Substitutions in a nanobody against a DUF4352 protein

The target was a DUF4352 domain-containing protein from Bacteroidota, possibly just one domain of it.

Target sequence: MVPAAQGYVKISRDDNKNYAIQIEIKNLAESTRLHPPKAAYVVWMETTDNGTKNLGNLKSSSGFFTSGLTGTLEAVTPFKPKRVFITAEDRSNINYPGTQAVLSTKTF

Starting nanobody, numbered sequentially like the target: EVQLVESGGGQVETGGSLRLSCQASGSNFDSYVMAWFRQRPGKEREFVATINGNGGLTTYGSSVKGRFTISRDNAKSTVYLQMNSLKPEDTAVYYCYALRKKKKSWGQGTQVTVSS

Modelled complex:
Amino acid sequence: MVPAAQGYVKISRDDNKNYAIQIEIKNLAESTRLHPPKAAYVVWMETTDNGTKNLGNLKSSSGFFTSGLTGTLEAVTPFKPKRVFITAEDRSNINYPGTQAVLSTKTF
Amino acid sequence: EVQLVESGGGQVETGGSLRLSCQASGSNFDSYVMAWFRQRPGKEREFVATINGNGGLTTYGSSVKGRFTISRDNAKSTVYLQMNSLKPEDTAVYYCYALRKKKKSWGQGTQVTVSS
Repeated sequence: MVPAAQGYVKISRDDNKNYAIQIEIKNLAESTRLHPPKAAYVVWMETTDNGTKNLGNLKSSSGFFTSGLTGTLEAVTPFKPKRVFITAEDRSNINYPGTQAVLSTKTF
Repeated sequence: EVQLVESGGGQVETGGSLRLSCQASGSNFDSYVMAWFRQRPGKEREFVATINGNGGLTTYGSSVKGRFTISRDNAKSTVYLQMNSLKPEDTAVYYCYALRKKKKSWGQGTQVTVSS
């Protein structure tokens, strides 16, 4: 659980009717310092008609800013996002989210 | 803005293979979301495949999944589309696409023609 983490998800429809998704989350703990420790933060997208998709890992920036991590992700998808949420996971290339939720959006 | 140049298009028989390349100019290639779109005759431009910069996660359009493979070589600032088991319905202009920090870039396109 990461109660201090907060940020935003921006979704825009591009000229070709695909969705660009931008995510920025501030005040993340290092995933290895969670209880239990995790390898990565994975971003998930629930879709209207195509199930839940792995959008990839948050890219963390900690080298220049030592208090809290900023996690970011950019993605392009043909699927309409219904909701976006983030879990902490033991590895990144997985098909189904685990139970350690970090953040979730409301339904779009 | 990144400039994108596609190559590798041409004519090929049904069942054949073709590899498209897209050379990107500029810095920070490894942070770009790269994608291929295509426009078939008389149709709207449609999504083909994408590869993100975070770990190289790929997504494919349903009509090409299993036949096409997107990949990238960050050292050469190049994204590829390997097209196998080509069908006449794959005939299209194929466009390279890049996204970074809300900025979108398109290539000029390369023609792929799949003959019966």

Every structure here, and every gain, loss or tie in binding, was computed rather than measured.

We began with K101H and K104N in the binder's CDR3. Neither lysine had known contacts, because the starting nanobody could not be placed reliably on the target. The pair was predicted to weaken binding. Placement stayed uncertain, so we could not tie the loss to either substitution.

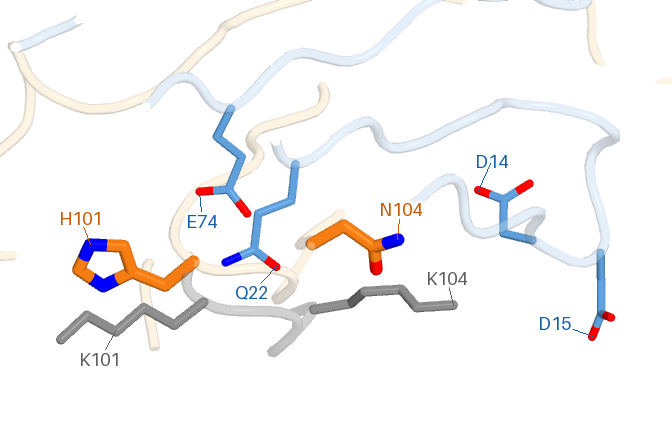
K101H and K104N near target D14, D15, Q22 and E74, with old side chains gray, new ones orange and target residues blue. Each close-up shows one of several predicted models, with close polar atoms joined by dashes; the text counts only contacts that most of the models share.

Next came N52Q in CDR2 with K104L in CDR3, again with no known partners for the old residues. Edited this way, the binder was expected to bind less strongly. One amide had grown longer and a charge had become hydrocarbon, but no dependable interface emerged to explain the result.

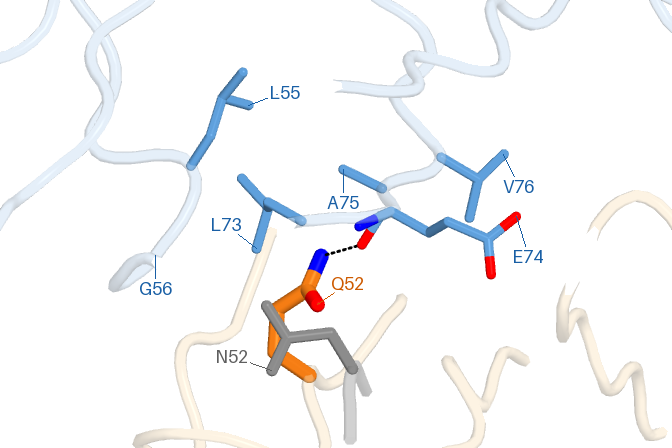
N52Q with target L55, G56 and L73 to V76.

The following design combined N54H in CDR2 with Y97D at the base of CDR3, both still unplaced. The calculation suggested that these disfavored complex formation. Trading an aromatic ring for a small acid was the more drastic step, although we could not separate the two effects.

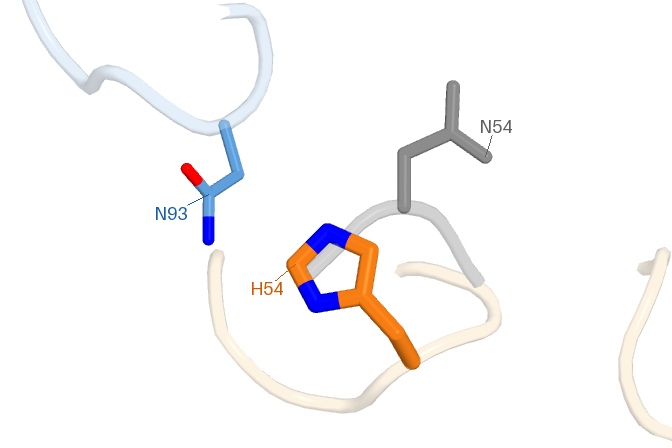
N54H with target N93, the old binder laid onto the new pose.

R100K and K101D altered neighboring basic residues in CDR3, neither with an established contact. The change was modelled as roughly neutral for binding. Even reversing a charge left the binding mode unresolved, and we kept the parent.

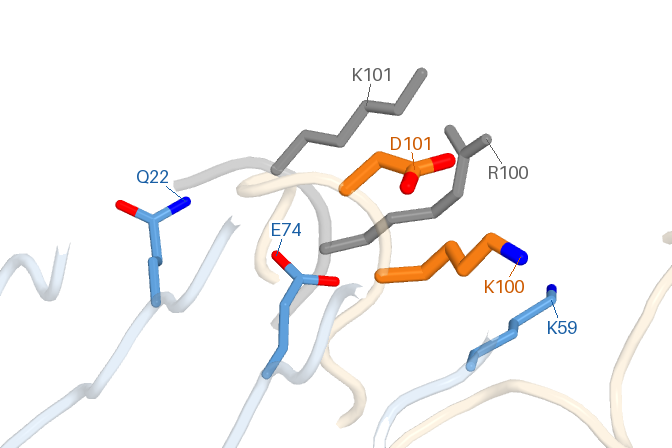
R100K and K101D with target Q22, K59 and E74.

We then had N52G with Y97N, removing an amide from CDR2 and a ring from CDR3, where the contacts were unknown. After these substitutions, the binder showed a predicted loss in affinity relative to the parent. The model was too uncertain to say why.

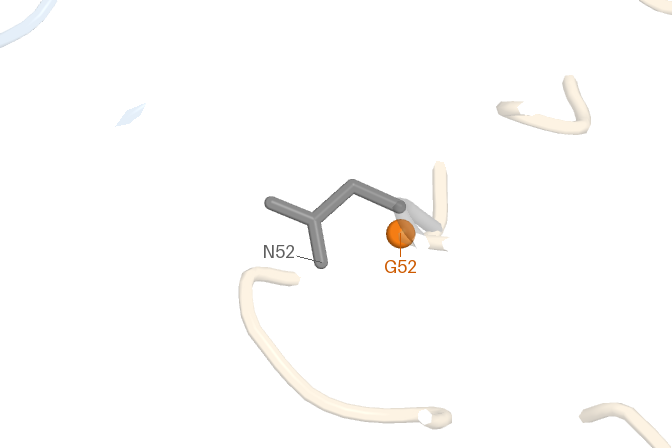
N52G, the old binder laid onto the new pose, with no target residue close enough to draw.

T50M in CDR2 and L99F in CDR3 enlarged two residues that had no assigned partners. This variant's computed binding underperformed the parent's. The extra hydrophobic bulk produced no convincing placement.

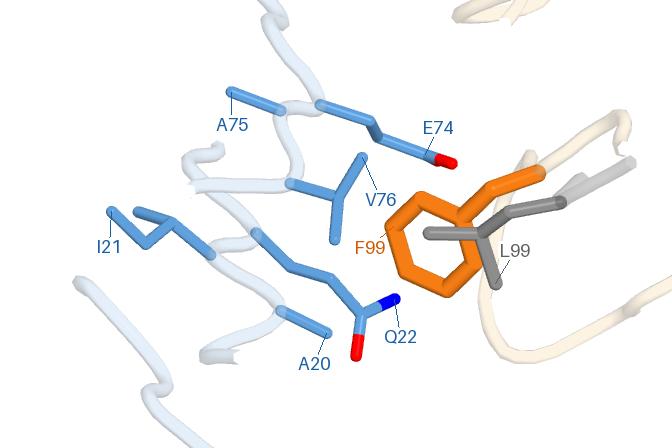
L99F with target A20 to Q22 and E74 to V76.

Y97H and K101N both lay in CDR3, where the old contacts remained undefined. Together they weakened predicted binding, with no trustworthy structure to interpret. Each design replacing binder Y97 had now lost ground, though always alongside another substitution.

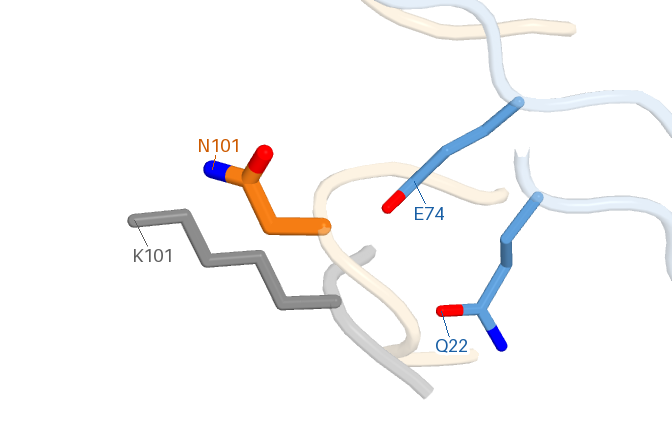
K101N with target Q22 and E74.

R100I and K101H replaced the adjacent basic residues in CDR3, still without known partners. With these, the binder was expected to hold the target less strongly. Its position was again unsettled, leaving the cause open.

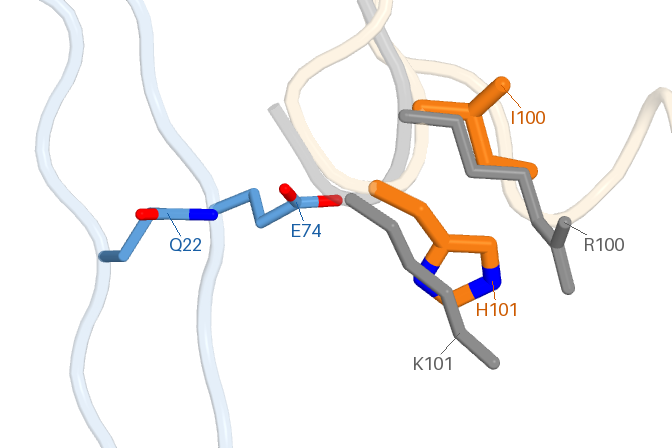
R100I and K101H with target Q22 and E74.

L99H came alone, replacing a CDR3 leucine whose contacts we could not assign. By the calculation, it likely disfavored complex formation. This suggested that leucine suited the position better than a polar ring, although there were no reliable contacts to support that reading.

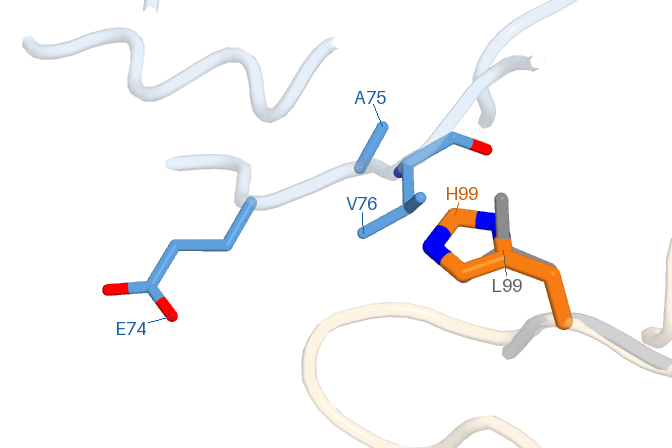
L99H with target E74 to V76, the old binder laid onto the new pose.

K102M replaced another CDR3 lysine with no defined partner. The change was predicted to help binding greatly, and this design became the parent. The nanobody now had a well-defined pose. M102 lay against target K10, S12, A20, I21 and Q22, and its backbone hydrogen-bonded to target E74. Methionine keeps much of lysine's reach and flexibility without the charge. It probably fitted this patch of strands because it could cover nonpolar surface without burying a positive group or being repelled by target K10.

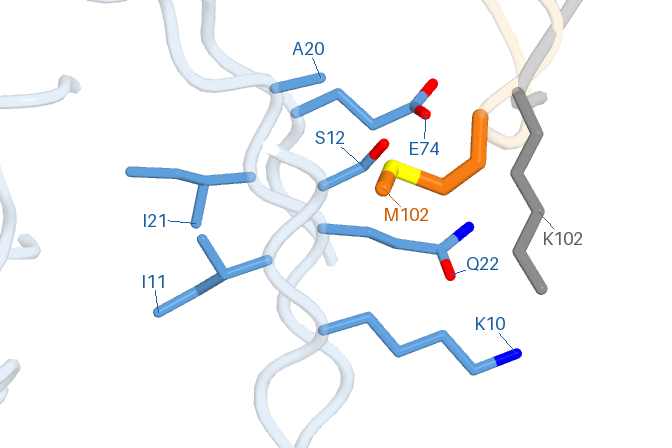
K102M with target K10 to S12, A20 to Q22 and E74.

The next design carried L99M and M102Y. In the parent, L99 rested on target A20 and V76, while M102 occupied the patch just described. After these substitutions, the binder showed a large loss in computed affinity. M99 kept V76 but lost A20. Y102 hydrogen-bonded to the backbone of target K10 and I11, but lost the packing on I21 and the backbone bond to E74. Binder K104 also lost its hydrogen bond to target S12, and new CDR2 contacts did not compensate. The rigid ring may have displaced the loop, though L99M could have contributed too.

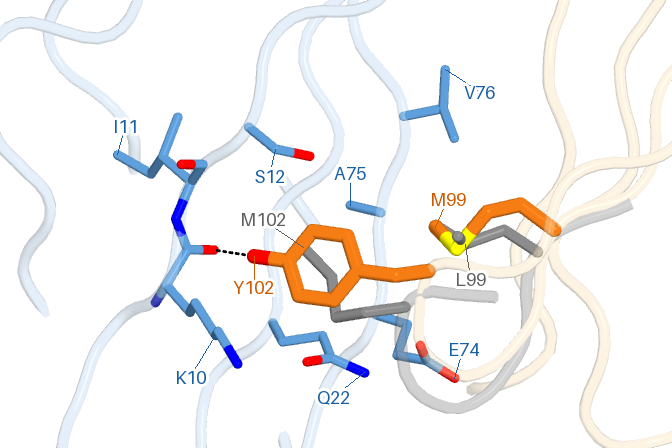
L99M and M102Y with target K10 to S12, Q22 and E74 to V76.

T50R replaced a CDR2 threonine that only grazed target V76. The variant's predicted binding fell far below the parent's. R50 packed against V76 and hydrogen-bonded to its backbone, and binder N52 gained a bond to the backbone of target L55. But binder V33 and L99 both lost V76, and K104 lost target S12. The long, charged arginine probably crowded its neighbors off a hydrophobic contact they had shared.

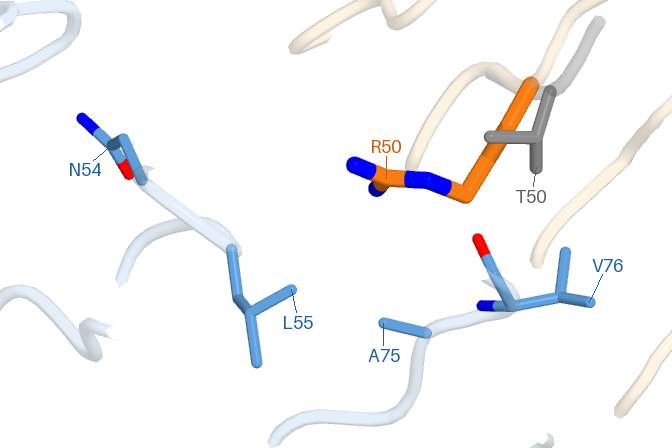
T50R with target N54, L55, A75 and V76.

G55D and L57H both lay in CDR2, where G55 had no persistent contact and L57 leaned on target L55. The pair strengthened modelled binding and was carried forward. D55 hydrogen-bonded to the backbone of target N57. H57 bonded to the backbone of target N54 and packed along target N54, L55 and G56. Binder N52 also gained a backbone partner in target L55, and binder N54 reached target K59. This stretch of the target appeared to offer exposed backbone groups to polar side chains, though neither substitution could be credited alone.

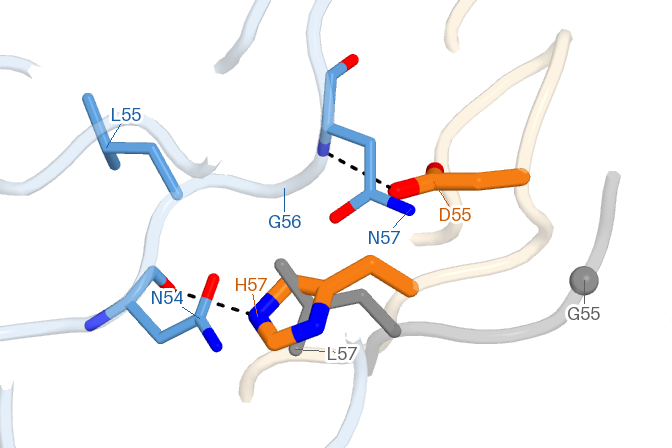
G55D and L57H with target N54 to N57.

We stayed in CDR2 for N52G and G53A. N52 had that hydrogen bond to the backbone of target L55, and G53 had no lasting contact. So edited, the binder was predicted to bind more strongly, and it became the parent. Neither new residue touched the target consistently, and binder V33 lost target V76, but binder N54 gained a hydrogen bond to the backbone of target T72. The direct contacts did not explain the gain, so perhaps moving the glycine let the loop settle differently. N52G had earlier been part of a loss, with a different accompanying substitution and a different parent.

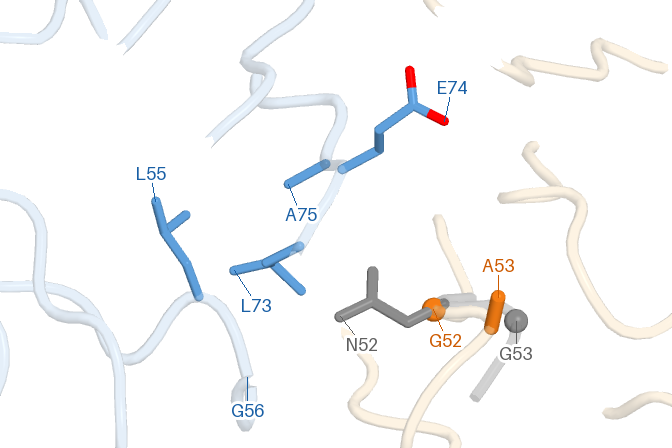
N52G and G53A with target L55, G56 and L73 to A75.

K104R replaced the CDR3 lysine that hydrogen-bonded to target S12. In the model, it left complex formation essentially unaffected, and we kept the lysine. R104 retained that bond, added one to the S12 backbone and formed a salt bridge with target D14, while binder M102 regained contact with S12. Competition from water and the cost of ordering a long side chain may have offset these additions.

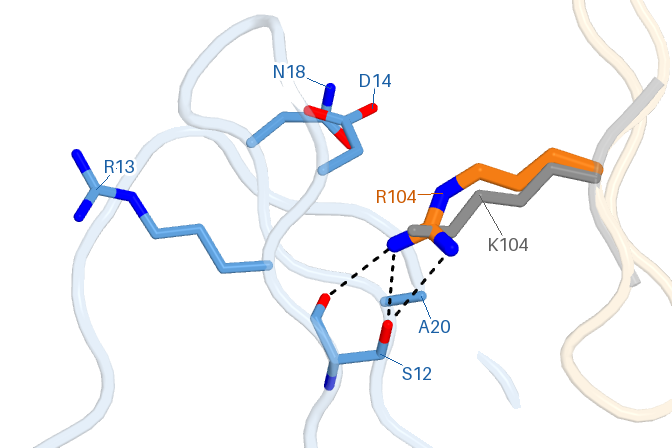
K104R with target S12 to D14, N18 and A20.

M102L changed the CDR3 methionine, which in this parent packed against target K10, A20 and Q22 and made the backbone bond to E74. The change was about neutral for predicted binding, so methionine stayed. L102 kept all of those contacts and also touched target I21. The site seemed to want an uncharged aliphatic side chain of about this size, with no special need for sulfur.

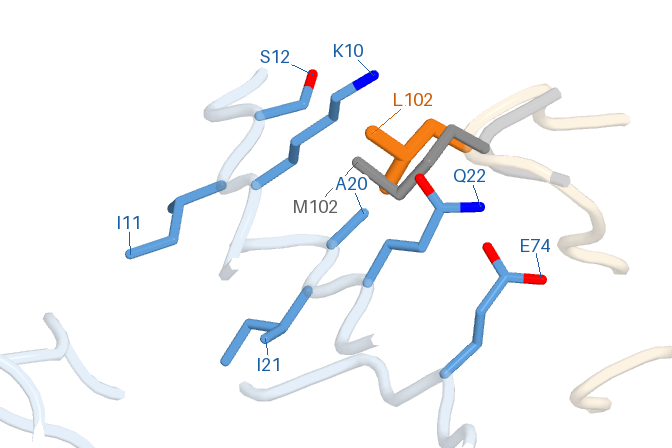
M102L with target K10 to S12, A20 to Q22 and E74.

K101H now returned on its own, at a CDR3 residue that bonded to target E74 through its backbone. Afterward, the binder showed approximate parity with the parent in expected affinity and was not carried forward. H101 made the same bond. A main-chain interaction can survive a side-chain swap, which probably explained the tolerance.

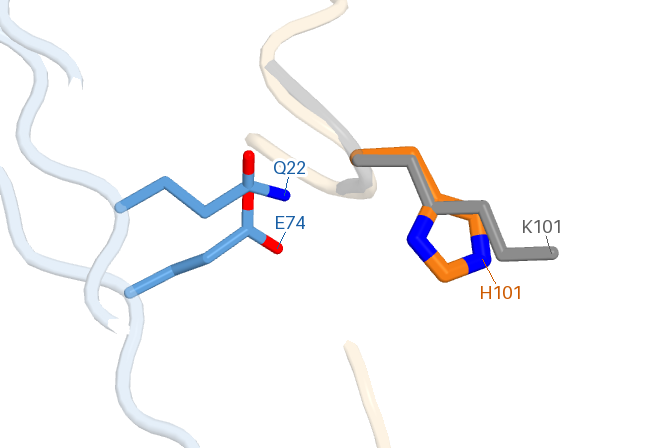
K101H with target Q22 and E74.

L99Q and K104Y altered two CDR3 contacts, the leucine's packing on target A20 and the lysine's hydrogen bond to target S12. This variant's computed binding underperformed the parent's by a wide margin. The nanobody could no longer be placed reliably. A polar amide may have been unsuited to the nonpolar contact, or a ring to the lysine's site, and we could not tell which mattered more.

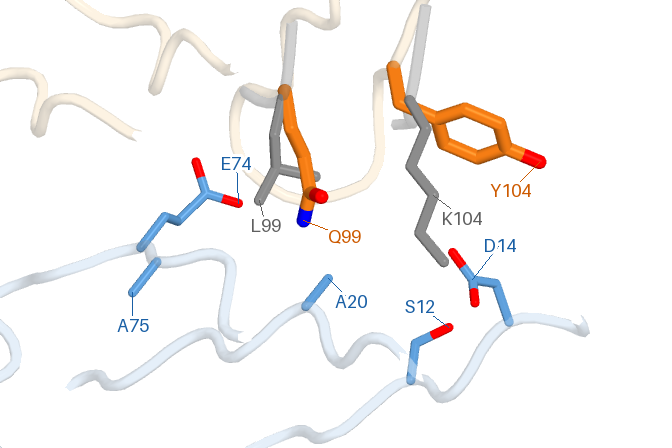
L99Q and K104Y with target S12, D14, A20, E74 and A75, the variant laid onto the earlier design's pose.

D55Q in CDR2 came with R100G in CDR3. D55 rested against target N57 and hydrogen-bonded to its backbone, whereas R100 just brushed target E74. The pair greatly weakened predicted binding. Q55 held no stable contact, and binder N54 lost its backbone bonds to target N57 and T72, along with its packing on K59. G100 still only brushed E74. The short aspartate may have been organizing CDR2, although glycine could also have loosened CDR3.

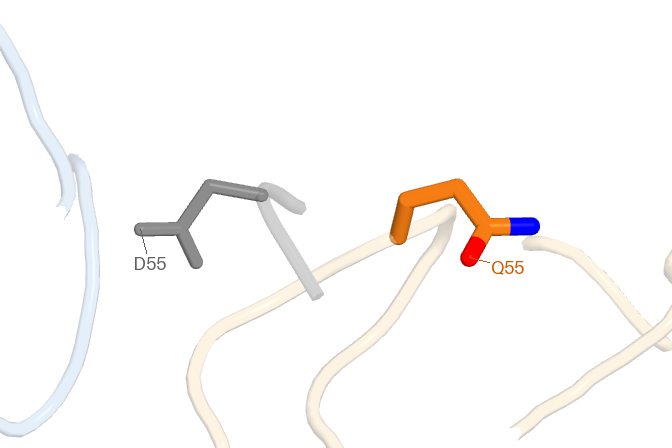
D55Q, the old binder laid onto the new pose, with no target residue close enough to draw.

The best design overall carried N52G, G53A, G55D, L57H and K102M. It had a confidently modelled interface and far better predicted binding than the starting nanobody.

Final sequence: EVQLVESGGGQVETGGSLRLSCQASGSNFDSYVMAWFRQRPGKEREFVATIGANDGHTTYGSSVKGRFTISRDNAKSTVYLQMNSLKPEDTAVYYCYALRKMKKSWGQGTQVTVSS

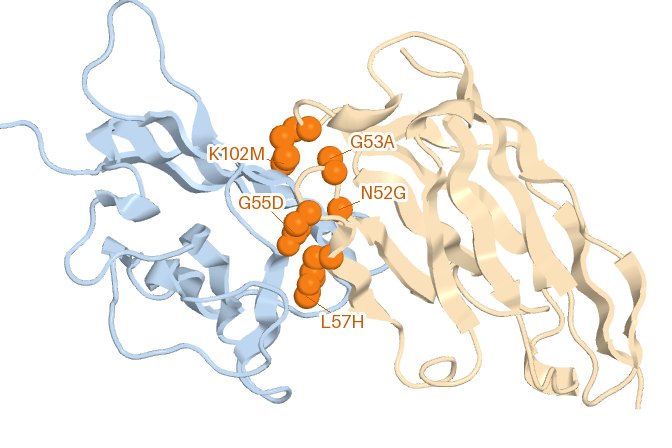
The whole final complex, target pale blue and binder pale orange, with side chains that differ from the start as orange spheres.

So what did this target want? Above all, the predictions favored an uncharged aliphatic residue at binder position 102, either methionine or leucine, against target K10, A20 and Q22. Beside it, the backbone of binder residues 101 and 102 held target E74, with lysine and histidine equally acceptable at 101. Lysine or arginine at 104 supplied a hydrogen bond to target S12.

Further packing came from binder L99 on target A20, T50 and Y97 on V76, and V33 on E74 and A75, with framework F37 and F47 on target N18 and P78. In CDR2, the predictions favored small residues at 52 and 53, tested as a pair, followed by polar side chains that could reach the target's backbone. Binder N54 bonded to target N57 and T72, D55 to target N57, and H57 to target N54, with a further hydrogen bond to N93.

The predictions argued against lysine at binder position 102, arginine at 50 and histidine at 99. Less directly, since the evidence came from paired substitutions, they discouraged tyrosine at 102 or 104, other replacements of L99, and giving up Y97 or D55. New hydrogen bonds were no guarantee of a predicted gain, particularly when existing packing was lost.